# Editing a minibinder against co-chaperonin GroES 2

## The starting interface

The starting design is an 84-residue minibinder modelled against co-chaperonin GroES 2, or possibly one domain of it.

Target: MQPLGERIVVQREESETTTAGGIVLPDSAKEKPARGTVVALGTGKLLDDGSRADFQLAAGDRVLFSSYAGETVEVDDTEYLLMREDDVLAVIE

Starting design: SEHYRVRLNKPFIKKILIEKFPEVKRILREDLGISEEPDLVSEKELREALKKIPDIQKIIDYMKEIIDFEDVIEALKEYLKEIQ

Computed backbone of the complex, before any changes:
């Protein structure tokens, strides 16, 4: 899958909010970020001069992003998230 | 247990600082004479605006209220200190 512009494809990691045993509950008063891996980068944001901006992310990067970010996309029975690069808070190194 | 090392994603930082901190918008518009739209502001222009803010602790305090990530907050502190 090849996203367009400044969008990226992220595959969400399994959340630790669903714990073994089911005892730990998420804190609904504060939002925790989601984690995932960048699967694909878009073509780059089209600039006024016709060139494409470089991404500061790379495929394979493990990222933190807003849990509300992105739209779910299904490709061959696999779910992915389509979001913008600027929905990603940080890269986990 | 180890602490996580993180690298801030500058496009996110630019977006949130411009959208959530009115003094950044004001400096961009009034002092630098450029657009306030995050997509139209370069990282260089953002850094110039941040240099004009006399007390970055207000930025840090605000970001702590909306980001529940100590590792990200520490990286933000380093980023802002580097600009000063």
């Amino acid at each position: 899958m090849q996203p367009l512009g400044e969008r990226i494809v992220v595959q969400r990691e399994e959340s630790e909010t669903t714990t073994a045993g089911g005892i730990v509950l998420p804190d609904s008063a504060k939002e925790k970020p989601a984690r995932g891996t960048v699967v694909a980068l878009g073509t780059g944001k089209l600039l006024d001069d016709g060139s494409r901006a470089d991404f500061q992310l790379a495929a394979g990067d493990r990222v933190l992003f807003s849990s509300y970010a992105g739209e779910t996309v299904e490709v061959d029975d696999t779910e992915y998230l389509l979001m913008r690069e600027d929905d990603v808070l940080a890269v986990i190194e | 247990s180890e602490h996580y090392r993180v690298r801030l994603n500058k496009p996110f930082i630019k977006k949130i600082l411009i959208e959530k901190f009115p003094e950044v918008k004001r400096i961009l518009r009034e002092d630098l004479g450029i657009s306030e739209e995050p997509d139209l502001v370069s990282e260089k222009e953002l850094r110039e605006a941040l240099k004009k803010i006399p007390d970055i602790q207000k930025i840090i305090d605000y970001m702590k209220e909306i980001i529940d990530f100590e590792d990200v907050i520490e990286a933000l502190k380093e980023y802002l200190k580097e600009i000063q």

Binder residues 4 to 9, a short strand and its flanking loops, run alongside target residues 88 to 93, joined by backbone hydrogen bonds. Helix 1 sits against the target's acidic E85–D87 loop, while binder D68 and F69 reach target K30 and P33.

All structures and effects here come from computed models of the complex, not from measurements. Each trial edits the current lead, the best design so far. Residues belong to the binder unless marked as the target's.

## Around the short strand

Problem 1. What happens when Y4L, N9P and F69I in the loops are combined with F12L in helix 1?

Solution. Predicted affinity decreases sharply, and the model cannot place the binder reliably. Y4, F12 and F69 touch target I92, L89 and P33 respectively, and all lose their rings. Proline also lacks the backbone NH that could help pair position 9 with target L89. Any of these changes could be responsible.

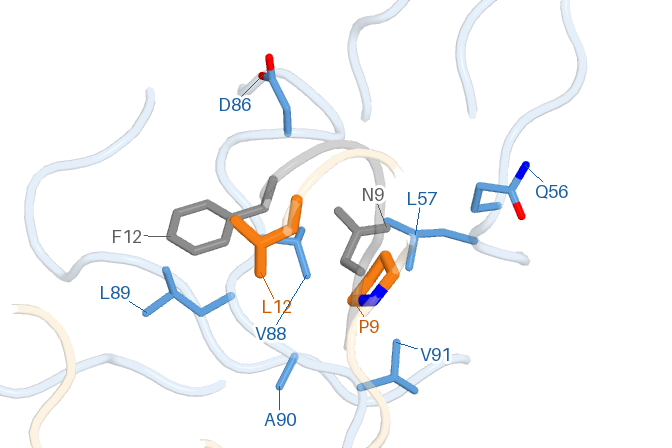
N9P and F12L near target D86, V88 and L89, with old side chains gray, new ones orange and target residues blue. Here and below, any dashes link polar atoms that lie close in one sampled model; the text follows the consensus of the predictions, so the two can differ.

Problem 2. How does N9K, just after the strand, fare alone?

Solution. It is predicted to bind far worse, with no dependable pose. N9 hydrogen-bonds to the backbone of target E85 and V88 and nestles against V88. Lysine might seem suited to an acidic loop, but it probably cannot reproduce the short amide's bonding geometry.

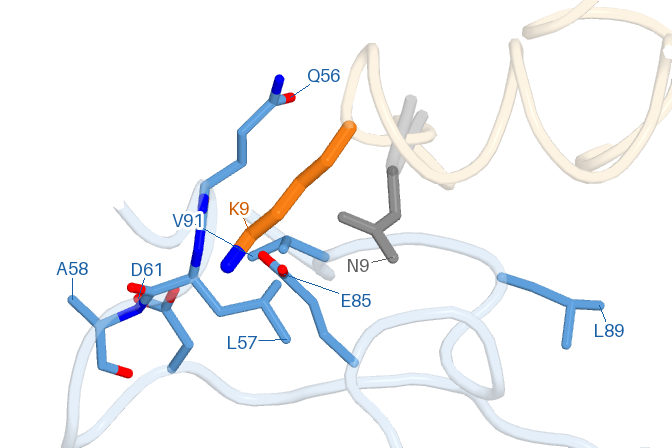
N9K overlaid on the lead's pose, near target Q56, E85 and L89.

Problem 3. What do the loop edits Y4W, N9D, D68I and F69Y do together?

Solution. The variant comes out far behind in the prediction, its placement uncertain. Aspartate matches asparagine's size but cannot donate side-chain hydrogen bonds to the target's backbone. That is only one candidate cause, since the residues meeting target I92, K30 and P33 change too.

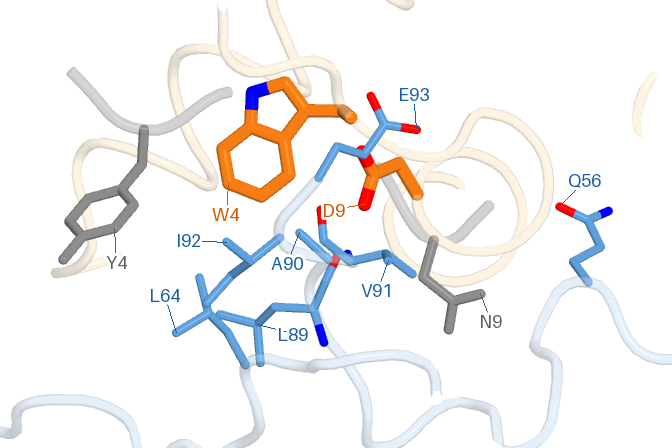
Y4W and N9D overlaid on the lead's pose, near target L89, V91 and I92.

Problem 4. What follows from R5W, V6I, N9Y and F12I, spanning the strand and early helix 1?

Solution. Predicted affinity is much lower, and no clear binding arrangement emerges. R5 bonds to target E93 through its backbone, and V6 touches target A90. Both grow bulkier while N9's amide and F12's ring disappear, so the effects cannot be separated.

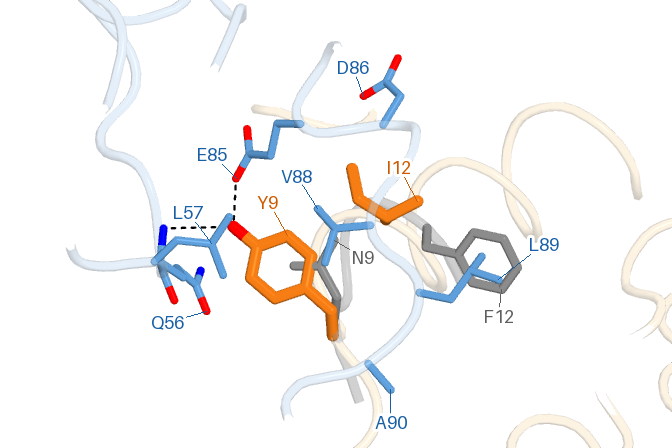
N9Y and F12I near target E85, D86, V88 and L89.

## Helix 5 and the nearby target strands

Problem 5. What is the effect of E37D in a loop together with V72I in helix 5?

Solution. The design is predicted to bind better and becomes the current lead, carrying both edits forward. V72 only grazes target L64 and A90, whereas isoleucine, one carbon larger, rests against both and reaches target L89. D68 also gains contact with target K32. Position 37 has no consistent target contact before or after. Fuller hydrophobic packing is a plausible explanation, though neither edit is tested alone.

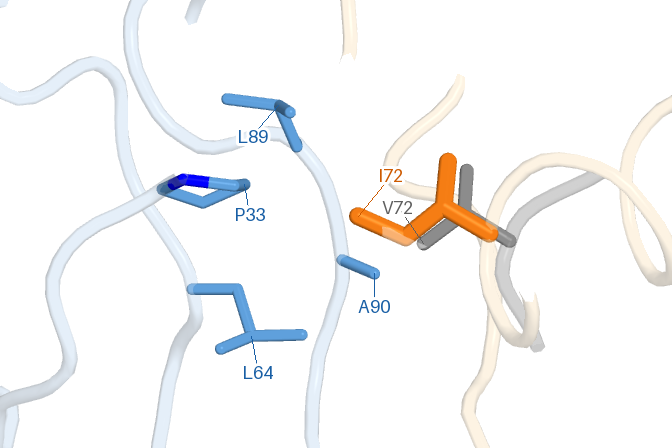
V72I beside target P33, L64, L89 and A90.

## Strand 1 and the start of helix 1

Problem 6. How do Y4Q and L40E in loops, L8F in the strand and F12L in helix 1 perform together?

Solution. Predicted affinity decreases steeply, leaving no trustworthy pose. In the current lead, Y4 hydrogen-bonds to target R35 and lies against R35 and I92. Losing that ring or F12's could matter, as could crowding at position 8, which skims target L89 and A90. L40 has no lasting target contact.

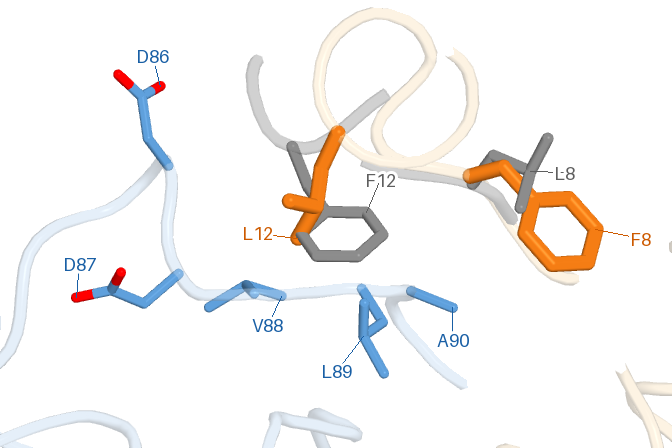
F12L and L8F near target D86, V88, L89 and A90.

Problem 7. What about N9Q and D68A in loops, with F12Y and K64E in helices 1 and 4?

Solution. This combination is predicted to bind much worse, and its position is unresolved. Glutamine holds the amide farther out than N9 does, and tyrosine adds a hydroxyl near target V88 and L89. K64's backbone bond to target K30 and D68's contacts with target K30–K32 may also be disturbed. No single cause can be assigned.

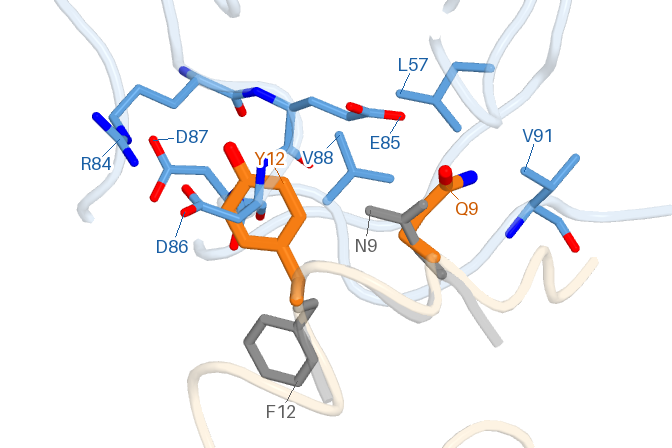
N9Q and F12Y overlaid on the lead's pose, near target E85, D86 and V88.

Problem 8. What does V6K in the strand do alongside N9Y?

Solution. The pair falls far behind in the prediction, without a convincing pose. Lysine brings charge to the nonpolar contact with target A90, and tyrosine replaces the amide that bonds to the backbone of target E85 and V88. Either could be costly.

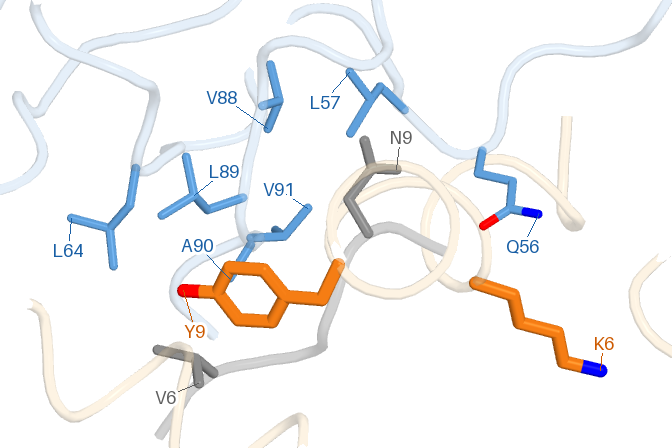
N9Y and V6K overlaid on the lead's pose, near target V88, L89 and A90.

Problem 9. How does the design respond to K10Y in helix 1?

Solution. Predicted affinity is about the same, and the edit is not kept. K10 hydrogen-bonds to target Q56 through its backbone, while tyrosine merely brushes Q56. Neither that bond nor the lysine side chain appears essential.

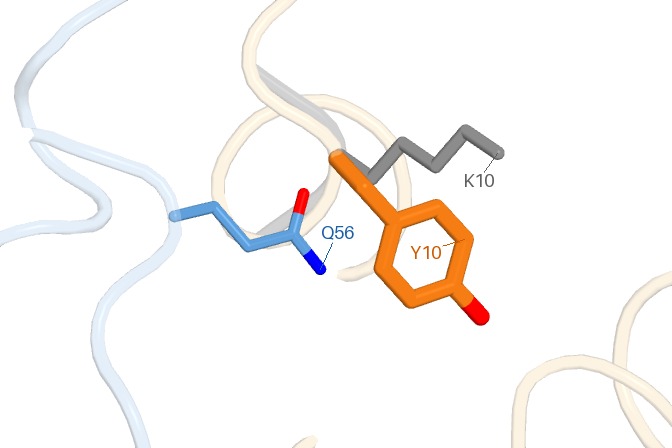
K10Y beside target Q56.

Problem 10. What happens with R7N in the strand?

Solution. The binder is predicted to bind far worse and has no well-defined placement. Besides pairing with the backbone of target V91, R7 lies along target V91 and E93, forms a salt bridge with E93 and bonds to the backbone of target Q56. Short, neutral asparagine probably lacks the reach and charge for these side-chain interactions.

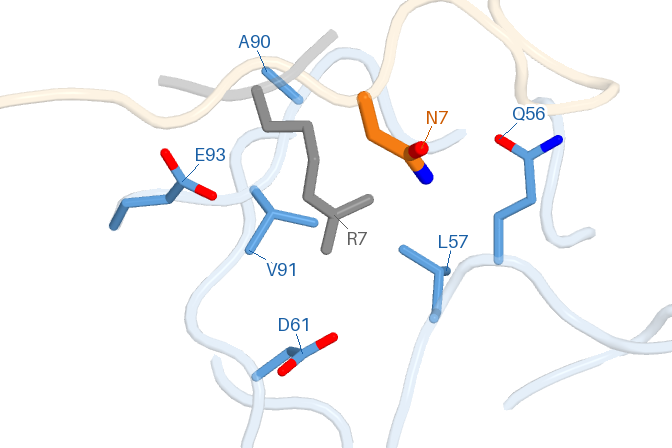
R7N overlaid on the lead's pose, near target Q56, D61, V91 and E93.

Problem 11. What is the result of F12E in helix 1?

Solution. Predicted affinity is far lower, and the model settles on no reliable complex. F12 covers target D86, V88 and L89. Glutamate likely suffers twice, removing nonpolar surface and putting negative charge beside an acidic loop.

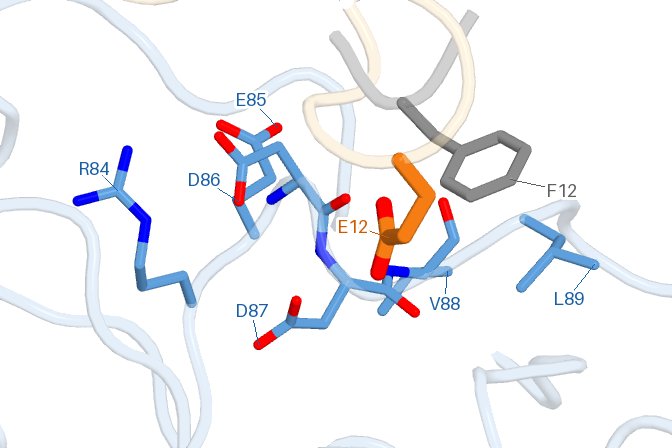
F12E overlaid on the lead's pose, near target D86, D87, V88 and L89.

## Helix 4 and the loop contacts

Problem 12. What comes of K64D in helix 4 with the loop edits D39E, I67Q and F69W?

Solution. The set comes out well behind in the prediction, with its pose in doubt. D39 forms salt bridges with target K45 and R84 but lies near acidic target D86, so extra length could upset that balance. I67 turns polar against target L89, F69 grows against target P33 and L64, and the charge reverses near target K30. Their individual costs are unknown.

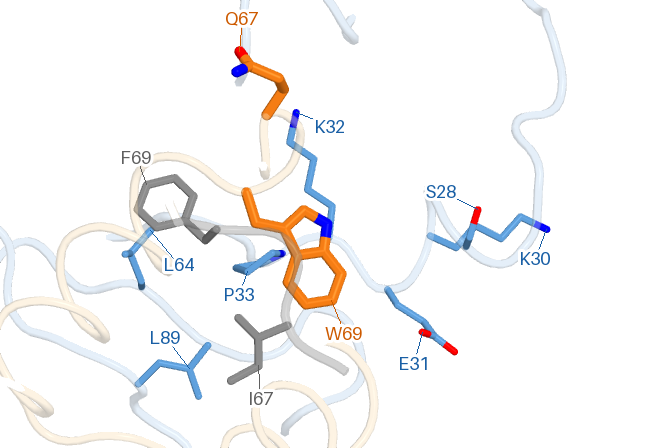
F69W and I67Q near target K30, P33, L64 and L89.

Problem 13. How does E65P in helix 4 fare?

Solution. Predicted affinity decreases greatly, and no firm pose remains. E65 makes only glancing contact with target K30, so its contacts do not explain this. Proline may distort the helix, displacing the neighbours that form backbone bonds with target K30 and E31.

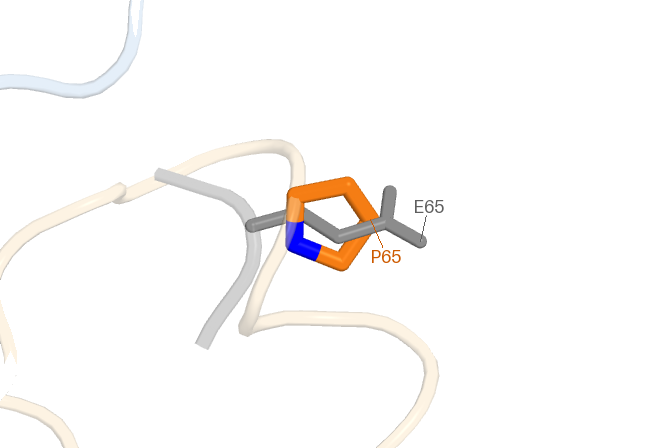
E65P overlaid on the lead's pose, with no target residue near enough to draw.

## Helix 1 and the surrounding contacts

Problem 14. What does F12W do in helix 1?

Solution. Predicted affinity increases, and the edit joins the current lead. Tryptophan keeps the contacts with target V88 and L89, although the one with target D86 drops away and I67 loses touch with target L89. The contacts alone do not explain the gain, but the broader ring may cover the nonpolar patch more fully.

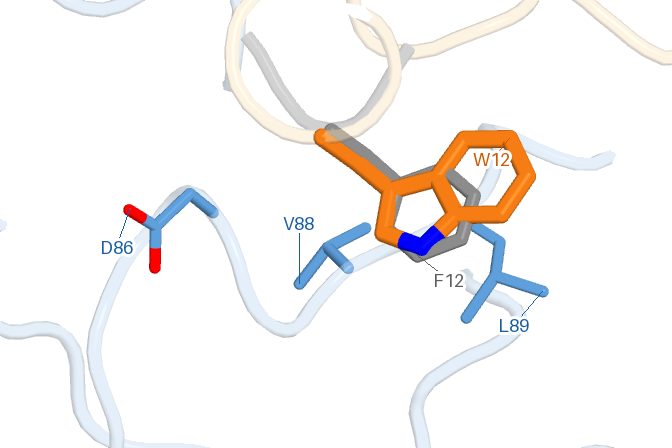
F12W beside target D86, V88 and L89.

Problem 15. What happens when L8F in the strand accompanies P11K in helix 1?

Solution. The variant is predicted to bind much worse and cannot be positioned with confidence. P11 sits against target Q56, E85 and D86, where a flexible lysine may fit poorly despite its complementary charge. Phenylalanine could also crowd position 8's light contact with target L89 and A90. Neither edit is isolated.

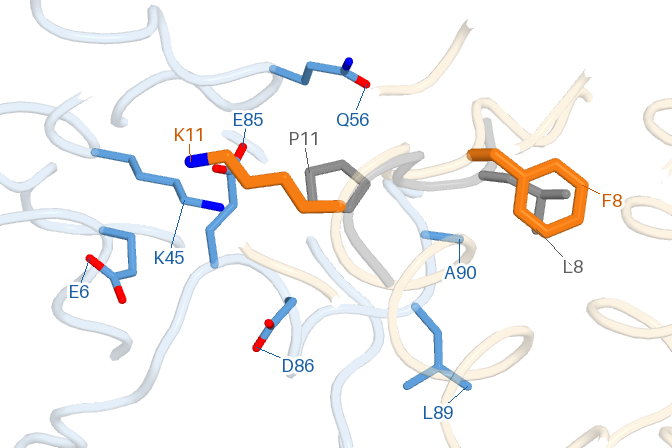
P11K and L8F overlaid on the lead's pose, near target Q56, E85, D86 and L89.

Problem 16. What is the effect of K15R in helix 1?

Solution. Predicted affinity is essentially unchanged, so the lead retains lysine. Both residues lie against target D86, hydrogen-bond to its backbone and form salt bridges with target D86 and D87. Either long, positive side chain seems to serve.

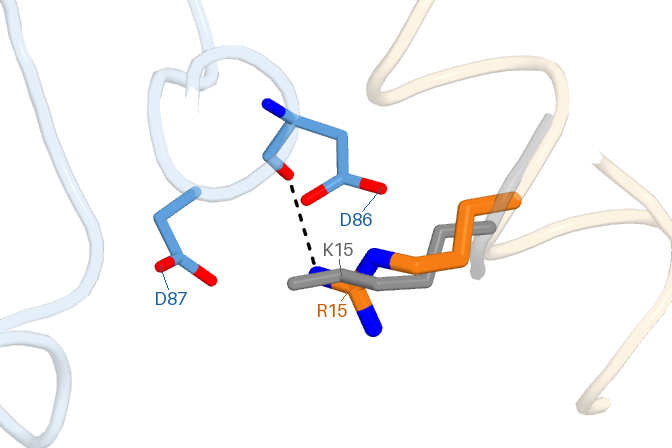
K15R beside target D86 and D87.

Problem 17. How do L8I in the strand, I66T in helix 4 and the loop edits L40E and F69N fare together?

Solution. They come out ahead in the prediction, and all four are kept. Position 8 still only skims target L89 and A90, position 40 still lacks a regular target contact, and T66 preserves the backbone bond with target E31. N69 keeps contact with target P33 but gives up L64. Elsewhere, V6 gains target I92 and I72 gains target P33, while R7 loses its bond to target Q56. A subtle repacking may underlie the gain, but no one edit can take credit.

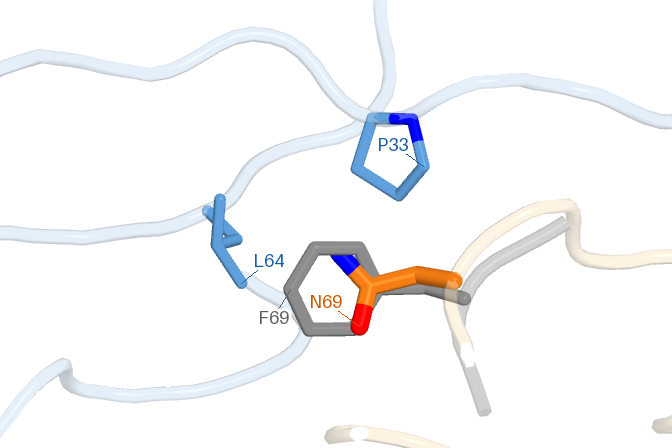
F69N beside target P33 and L64.

## The whole interface

The best design overall carries L8I, F12W, E37D, L40E, I66T, F69N and V72I. It is predicted to bind far better than the start, with a confidently modelled interface.

Final design: SEHYRVRINKPWIKKILIEKFPEVKRILREDLGISEDPDEVSEKELREALKKIPDIQKIIDYMKETIDNEDIIEALKEYLKEIQ

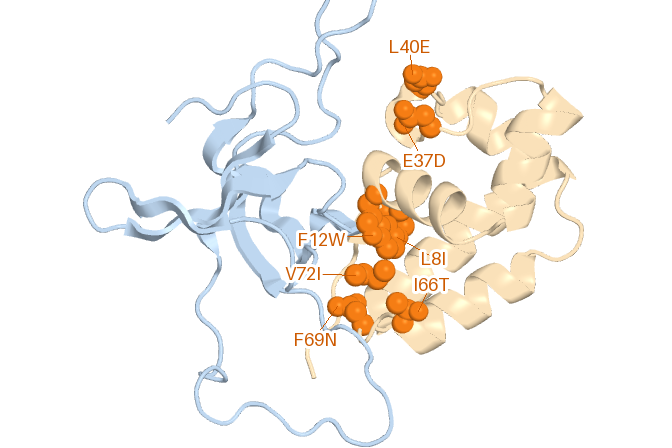
The final complex, with the target pale blue, the binder pale orange and side chains that differ from the start shown as orange spheres.

## What this target wants

The predictions favor a strand paired through its backbone with target L89, V91 and E93. Along it, they favor a long, positive R7 reaching target E93 and a compact N9 bonding to the backbone of target E85 and V88. Every variant replacing N9 falls far behind in the prediction, though only lysine is tested alone.

The preferred nonpolar contacts are a large aromatic at position 12, ideally tryptophan, over target V88 and L89, and probably isoleucine at 72 against target P33, L64, L89 and A90. Lysine or arginine at 15 suits target D86 and D87. Y4, V6, P11, D39 and I67 also line the interface, but their importance is less certain because they change only in combinations. Position 10 tolerates tyrosine, and position 69 need not be aromatic, at least with its accompanying edits.

The predictions argue against asparagine at 7, lysine at 9, negative charge at 12 and proline at 65, within the segment whose backbone holds target K30 and E31.